The target is the PpiC domain of the chaperone SurA from Bordetella bronchiseptica: PAMLVLAQILVRVPEGSSPDQVAALRKKAEGLLARAKKGDDFASLAAANSDGPEALQGGMMGARPLDGWPDLFVKAAGSLSAGQVSGLVQSGNGFHILKVVD

The starting design is a minibinder of 92 residues: SMSREEKIEEAIRLTEMMNFLIQLFENAESVFEYRLAMLAEMLEEAGGDPKKNKILLKLLKAVIENFKDEKEDFKEDYGEASKELREVIDQL

Structure prediction before any mutation:
């Protein structure tokens, strides 16, 4: 079965955040996305900035078959090549930046 | 061109944004302290292994440099909101 190996940077958006607060957090996430797409080291960006539990492991979430990932992640990253970074993915948890590791 | 009511609403919005920025930065400080502690422990557990040390020190440097950037961003964002608030208040 096809496997997708993803790493992430998560910018958490707390429940109840106002539209202005969400906009400020989106701006933070967009800055991180620009750095990731420019080629800054993804593991370092994750360690320094990610709210995800995998931050100190370079953002590594691991390998899963495509149906083992949320549909939003597959839409954003499923057609990317290894080394490529997705656009921003908004979920109930906040804003995700995804990198296809392998 | 703003009415008095619109100026009061803007002042409230700016005050709420300033409080949010403070809370966001306080959280960044807490996360930074936690990550420093965890990376220090990971370095100790690495036992001097050159490959592990190289990776962990790279991450530590990134965490420290990023926190310096977050402090500067906070100063700029908070200062801008504070300046805008003062200007609105002066017009009331």
């Amino acid at each position: 079965p096809a496997m997708l190996v993803l790493a992430q940077i998560l910018v958490r958006v707390p429940e109840g955040s106002s539209p202005d607060q969400v906009a400020a957090l989106r701006k933070k996430a967009e800055g991180l996305l620009a750095r990731a797409k420019k080629g800054d080291d993804f593991a370092s960006l994750a360690a320094a900035n990610s709210d995800g539990p995998e931050a100190l492991q370079g953002g590594m979430m691991g390998a899963r078959p495509l149906d083992g990932w949320p549909d939003l992640f597959v839409k954003a990253a499923g057609s990317l090549s290894a080394g490529q970074v997705s656009g921003l993915v908004q979920s109930g948890n906040g804003f995700h930046i995804l990198k296809v590791v392998d | 061109s703003m009415s008095r009511e619109e100026k009061i609403e803007e002042a409230i919005r700016l005050t709420e944004m300033m409080n949010f920025l403070i809370q966001l930065f306080e959280n960044a400080e807490s996360v930074f302290e936690y990550r420093l502690a965890m990376l220090a422990e990971m370095l100790e557990e690495a036992g001097g292994d050159p490959k592990k040390n190289k990776i962990l020190l790279k991450l530590l440097k990134a965490v420290i440099e990023n926190f310096k950037d977050e402090k500067e961003d906070f100063k700029e964002d908070y200062g801008e909101a504070s300046k805008e608030l003062r200007e609105v208040i002066d017009q009331l």

The site is mostly helical. One stretch of the target presents Asp20, Gln21, Ala24, Leu25, Lys27 and Lys28, mixing charges with nonpolar surface. Another runs from Asp41 through the small helical residues Ser44, Ala47 and Ala48 into a loop bearing Ser50 and Leu56. The binder meets these surfaces with two helices. Nothing here has been assayed, and all structures and effects on binding are a model's predictions.

The first mutant has lysine in place of Phe32, on the binder's first helix, and lysine in place of Glu84, on its second. Neither old residue keeps a steady contact with the target. When both edits are applied, predicted binding rises greatly, and this mutant becomes the running best. Lys32 only grazes target Ala48, and Lys84 has no lasting partner, so the contacts do not explain the gain. The added positive charge or the removal of a nonpolar ring may matter, but neither edit can be credited separately.

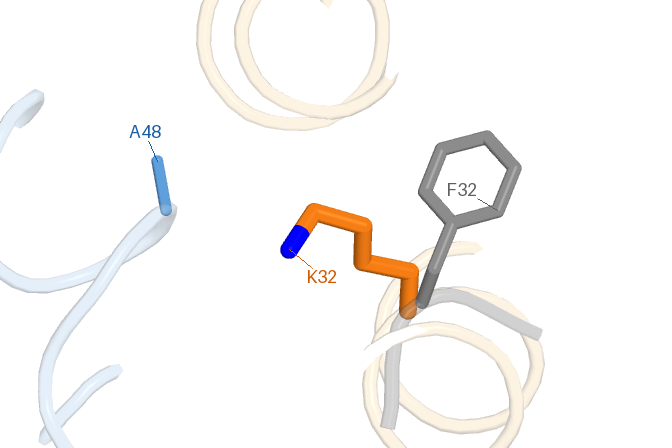
Lysine in place of Phe32 near target Ala48, with the old side chain gray, the new one orange and the target residue blue. The close-ups each come from a single predicted structure, whose polar contacts are dashed; the text counts only contacts that most of the models share.

The next mutant has valine in place of both Leu39 and Ala62, which rest against target Leu56 and Ser44, respectively. It is predicted to bind far less tightly than the running best and is set aside. The model cannot place it reliably on the target. Valine branches close to the backbone and favors helices less than either old residue. It may also be too short at position 39 or too broad at 62.

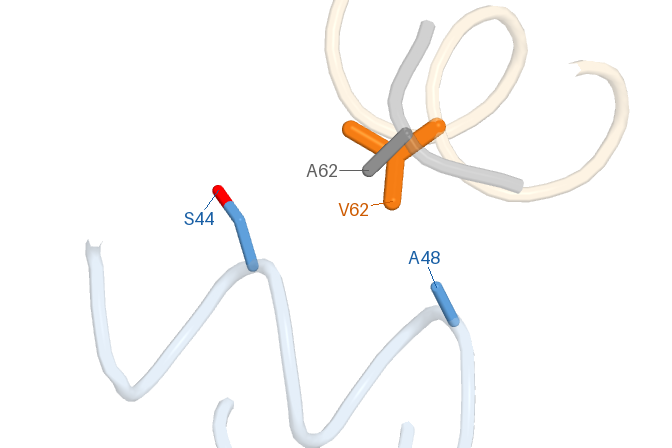
Valine in place of Ala62, with target Ser44 and Ala48.

Valine in place of the binder's Arg35 is then paired with tyrosine in place of Met38. Both old residues lie against target Leu56, and the arginine also hydrogen bonds to the backbone of target Ala47 and Ser50. The computed effect is a large drop in target engagement, and neither edit is kept. No dependable bound arrangement emerges. Valine's side chain cannot supply those hydrogen bonds, a likely cause, although the bulky tyrosine may contribute.

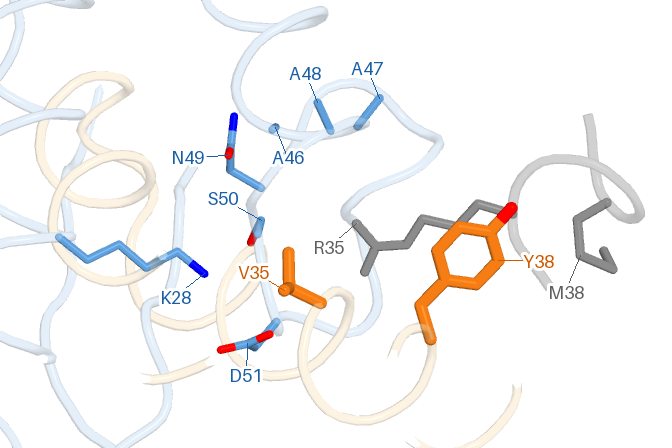
Valine in place of Arg35 and tyrosine in place of Met38, laid onto the earlier pose near target Lys28 and Ala46 through Asp51.

Another mutant puts tyrosine in place of Leu21, a residue of the first helix with no consistent target contact. Evaluated by the model, the edit helps binding, and it joins the running best. Tyr21 brushes target Ala24, and binder Arg13 now packs against target Asp20. The longer ring may begin to cover surface that leucine does not reach, since the small alanine leaves room for it.

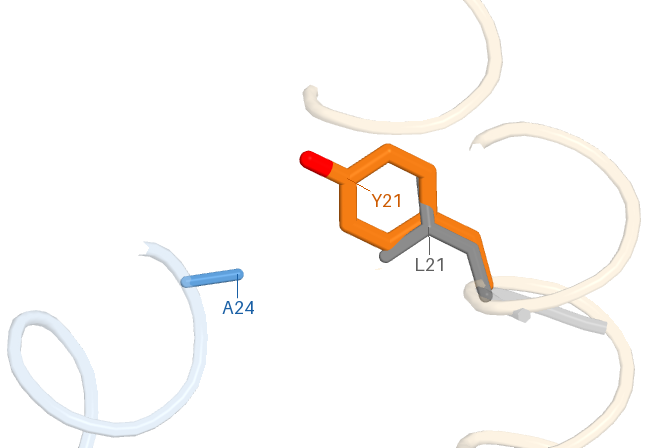
Tyrosine in place of Leu21, beside target Ala24.

One turn along the same helix, leucine goes in place of Met17, which lies against target Asp20 and Gln21. This mutant is expected to bind on a par with the running best, so methionine stays. Leu17 makes only glancing contact with Asp20. Elsewhere, binder Phe20 gains packing against target Ala24, while binder Asn66 loses its hydrogen bond to the backbone of target Ala48. These shifts may roughly cancel.

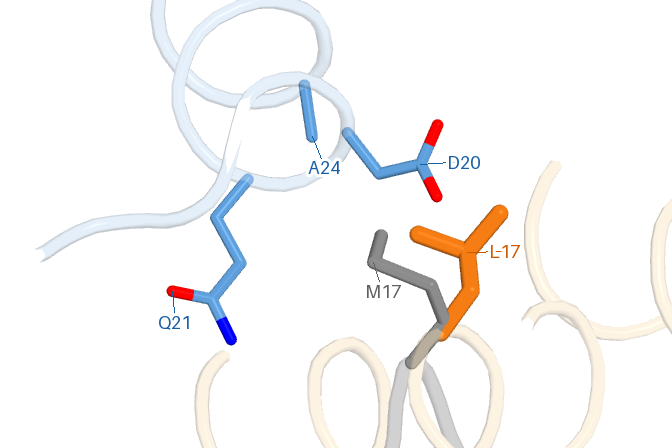
Leucine in place of Met17, with target Asp20, Gln21 and Ala24.

On the second helix, serine goes in place of Asn66. The asparagine packs against target Ala48 and hydrogen bonds to its backbone and to target Asn49. With this edit applied, predicted binding goes up, giving a new running best. Ser66 hardly reaches Ala48, and the salt bridge from binder Glu70 to target Lys28 disappears. However, binder Lys32 now hydrogen bonds to the Ala48 backbone, and binder Tyr21 settles onto target Ala24. A smaller side chain here may let the first helix seat more closely.

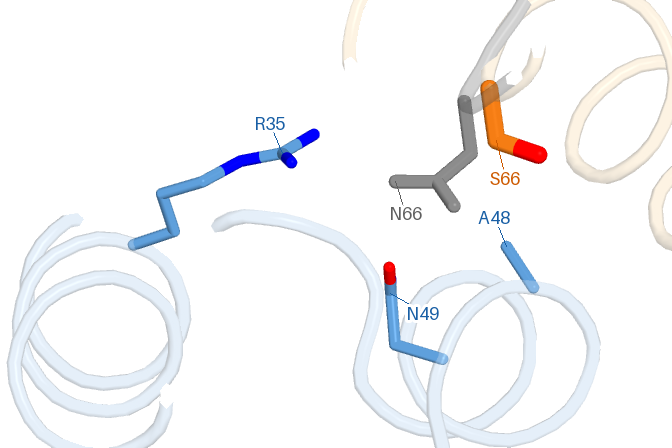
Serine in place of Asn66, with the target's Arg35, Ala48 and Asn49.

The following mutant combines histidine in place of binder Arg35 with valine in place of Leu39. Both old residues touch target Leu56, and the arginine bonds to the target backbone at Ala47 and Ser50. In the model, this mutant binds far less tightly than the running best, and it is dropped. Its position on the target is uncertain. Histidine can donate a hydrogen bond but probably lacks the reach, while valine may withdraw packing from Leu56. Their effects cannot be separated here.

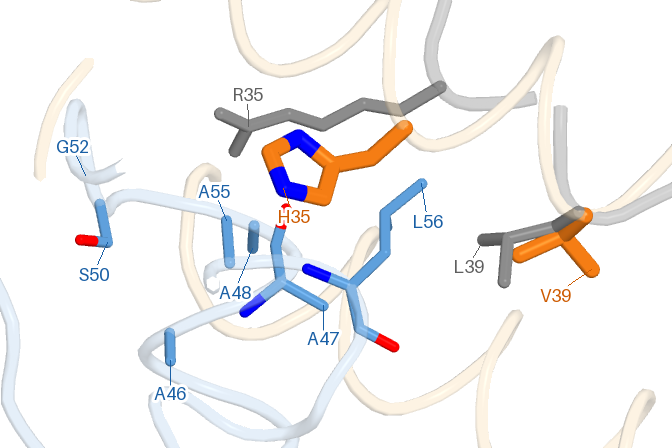
Histidine in place of Arg35 and valine in place of Leu39, overlaid on the earlier pose with target Ala47, Ser50 and Leu56.

Valine in place of binder Arg35 is next tried alone, changing the residue that meets target Ala47, Ser50 and Leu56. Predicted engagement is sharply reduced, and the running best stands. Again the model finds no convincing way to dock the binder. This edit is therefore sufficient for a large loss without any change at position 38, probably because a short nonpolar side chain leaves the target's backbone carbonyls without their donor.

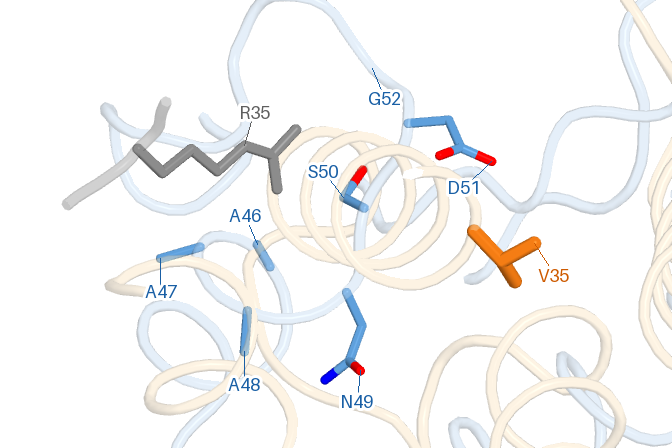
Valine in place of Arg35, superimposed on the earlier pose beside target Ala46 through Gly52.

The next edit is tyrosine in place of Met17, the neighbor of target Asp20 and Gln21. On evaluation it hurts predicted binding and is not kept. Tyr17 packs against target Asp20 and Ala24 but not Gln21, and binder Phe20 also picks up Ala24. New contacts need not mean a better fit, and a rigid ring may suit this polar patch less well than flexible methionine does.

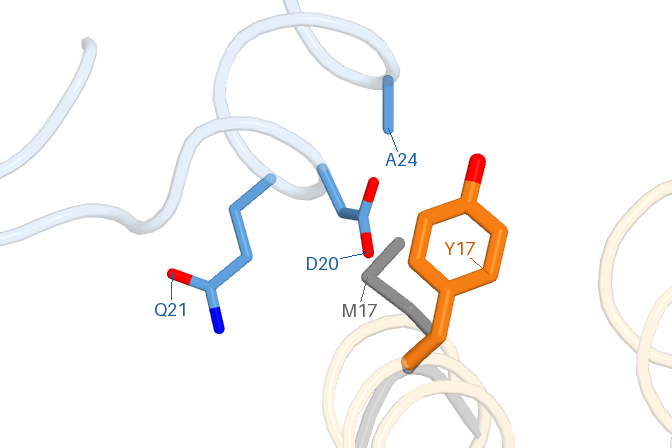
Tyrosine in place of Met17, with target Asp20, Gln21 and Ala24.

Tyrosine in place of Phe20 adds a hydroxyl to a binder ring that lies against target Gln21 and Leu25. The mutant is expected to show binding similar to that of the running best, which keeps phenylalanine. Tyr20 holds Gln21 but lets go of Leu25, and binder Tyr21 loses its packing with target Ala24. A new salt bridge between binder Glu76 and target Lys27 may offset those losses.

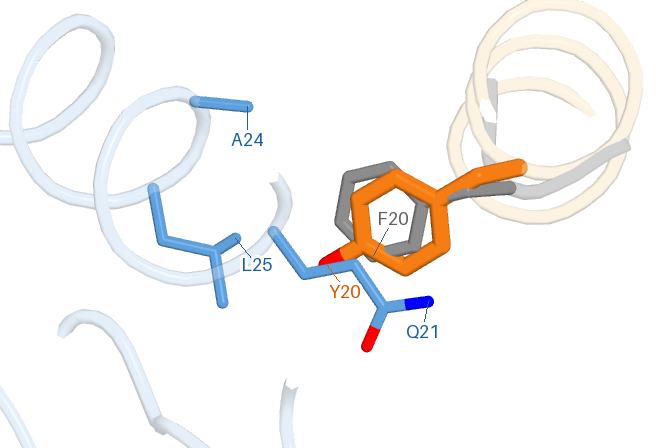
Tyrosine in place of Phe20, with target Gln21, Ala24 and Leu25.

Leucine now goes in place of binder Arg35, which packs against target Leu56 while bonding to the backbone of Ala47 and Ser50. If this edit is made, computed binding falls steeply, so it is discarded. No trustworthy complex is obtained. Leucine is a good helix former and a natural partner for another leucine, so the loss suggests that neither property substitutes for a long hydrogen bond donor.

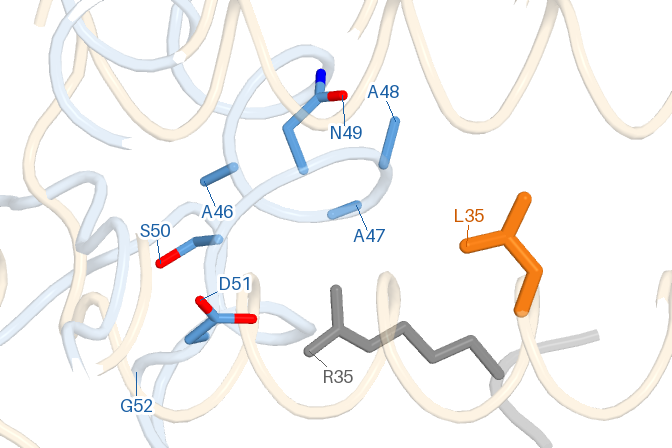
Leucine in place of Arg35, laid onto the earlier pose beside target Ala46 through Gly52.

Another mutant has lysine in place of binder Arg35, again opposite target Ala47, Ser50 and Leu56. It is predicted to bind about as tightly as the running best, which retains arginine. Lys35 preserves the hydrogen bonds to the Ala47 and Ser50 backbone and packs against Ala47 and Leu56. Carbonyls at the end of a helix generally welcome a positive donor, and both lysine and arginine carry one on a long, flexible chain. That shared feature probably explains the tolerance.

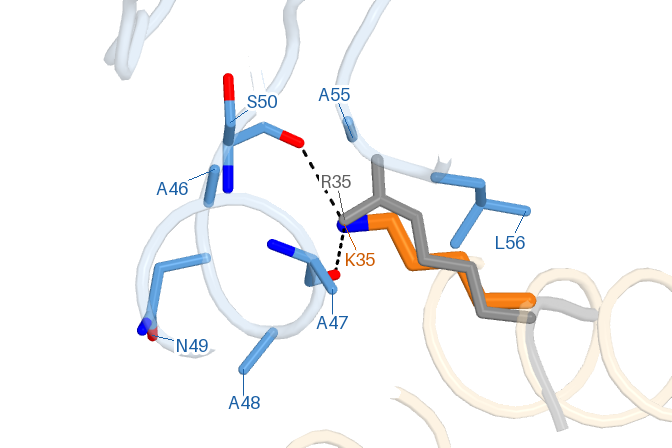
Lysine in place of Arg35, with target Ala47, Ser50, Leu56 and their neighbors.

On the second helix, phenylalanine goes in place of Leu59, which covers target Ala43 and Ala47. Modelled engagement is comparable to that of the running best, and leucine stays. Phe59 keeps both alanines and also reaches target Ser44 and Gly58, while binder Val63 shifts from target Ala47 to Ala48. This surface of small residues seems to accommodate a ring without rewarding the extra coverage.

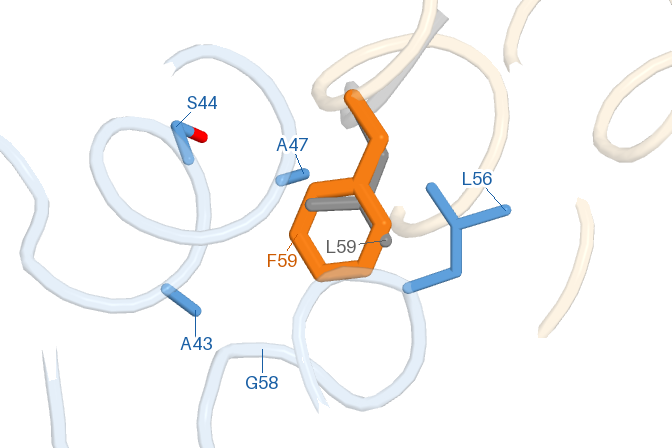
Phenylalanine in place of Leu59, with target Ala43, Ser44, Ala47, Leu56 and Gly58.

Leucine in place of Met17 returns, now in a binder carrying Ser66, where methionine still touches target Asp20 and Gln21. In the computed evaluation the edit neither helps nor hurts binding, and it is not adopted. Leu17 packs against Asp20 alone, suggesting that an aliphatic side chain of similar size can do without the Gln21 contact.

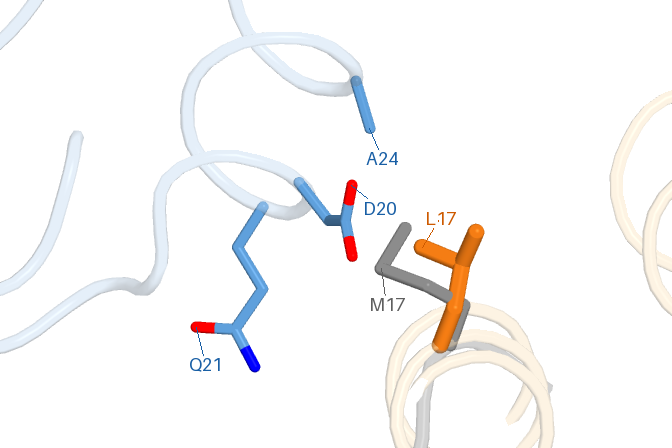
Leucine in place of Met17, shown beside target Asp20, Gln21 and Ala24.

The next mutant has histidine in place of Ala62 and glutamate in place of Asp77. The alanine sits against target Ser44, and the aspartate forms a salt bridge with target Lys27. Much weaker binding than that of the running best is expected, and both edits are left behind. Yet His62 packs against Ser44 and hydrogen bonds to it, and Glu77 keeps the bridge. Binder Leu59 also gains Ser44, and binder Glu70 pairs again with target Lys28. These contacts do not account for the loss. Crowding at position 62 is possible, but the longer acid at 77 cannot be excluded.

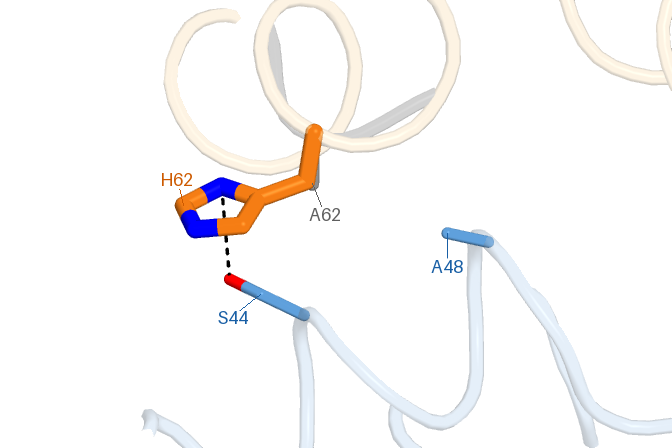
Histidine in place of Ala62, with target Ser44 and Ala48.

Tryptophan in place of Phe20 enlarges the binder ring facing target Gln21 and Leu25. When the edit is applied, predicted binding stays flat, and the running best is unchanged. Trp20 keeps both partners and adds target Ala24, but binder Leu24 loses its packing against Leu25. The larger ring appears to gain contact at its neighbor's expense.

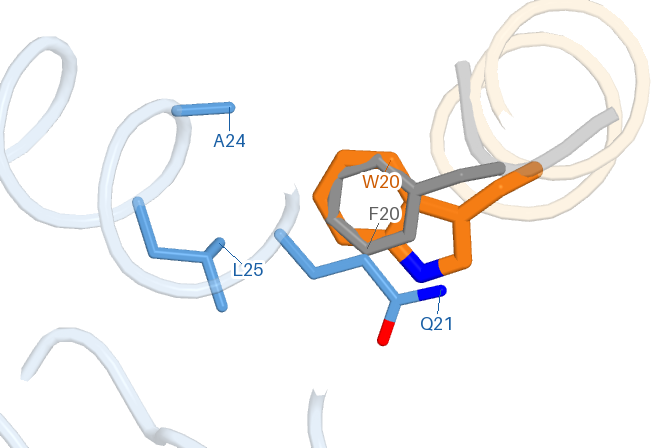
Tryptophan in place of Phe20, with target Gln21, Ala24 and Leu25.

Tyrosine in place of binder Arg35 is combined with asparagine in place of Ala62. The arginine engages target Ala47, Ser50 and Leu56, and the alanine touches target Ser44. This mutant is predicted to bind far less tightly than the running best and is not retained. The model settles on no reliable placement. A rigid, neutral tyrosine probably cannot reproduce arginine's bonds to the backbone, though the larger residue at 62 may share the responsibility.

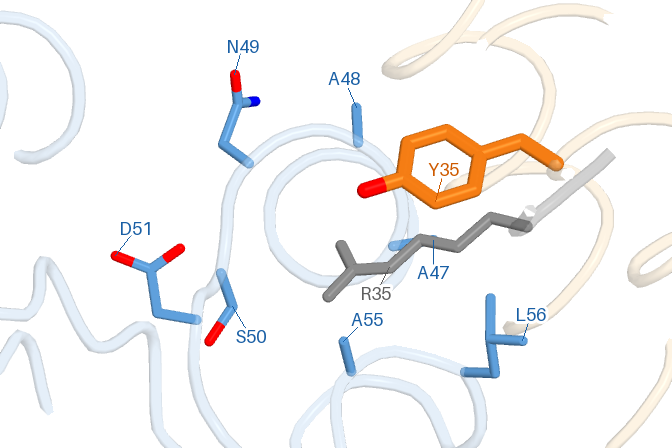
Tyrosine in place of Arg35, overlaid on the earlier pose with target Ala47, Ser50 and Leu56.

The best design overall has lysine in place of Phe32 and of Glu84, tyrosine in place of Leu21, and serine in place of Asn66: SMSREEKIEEAIRLTEMMNFYIQLFENAESVKEYRLAMLAEMLEEAGGDPKKNKILLKLLKAVIESFKDEKEDFKEDYGEASKKLREVIDQL

It is predicted to bind far better than the starting design, and its interface is modelled with confidence.

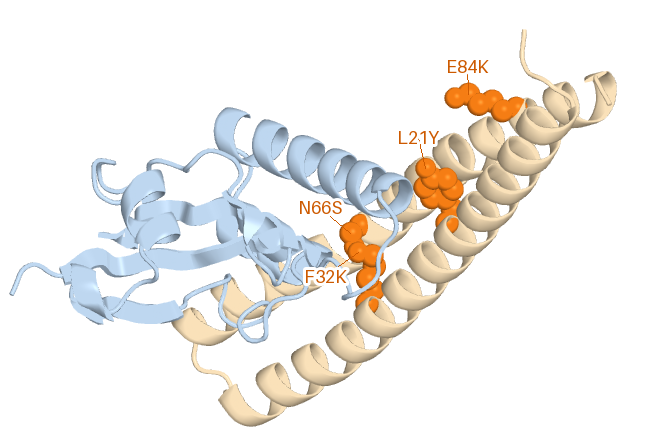
The final complex, with the target pale blue, the binder pale orange and the side chains that differ from the start as orange spheres.

For this target, the predictions most clearly favor a long, positive donor at binder position 35, either arginine or lysine, reaching the backbone of target Ala47 and Ser50. Beside it, the binder's nonpolar Met38 and Leu39 cover target Leu56, although neither is tested alone. The predictions also favor tyrosine at 21 over target Ala24 and a small serine at 66, with lysine at 32 bonding to the backbone of target Ala48. The benefit of that lysine is seen only together with lysine at 84.

Binder position 17 suits methionine or leucine, position 20 accepts phenylalanine, tyrosine or tryptophan, and position 59 takes leucine or phenylalanine. Complementary charges complete the modelled interface, with binder Arg13, Lys58, Asp69 and Asp77 pairing with target Asp20, Asp41, Arg35 and Lys27, respectively, though their individual worth is untested. The predictions argue against short or uncharged residues at binder position 35 and against tyrosine at 17. They also suggest keeping alanine at 62, opposite target Ser44, with the reservation that every larger residue tried there comes with a second edit.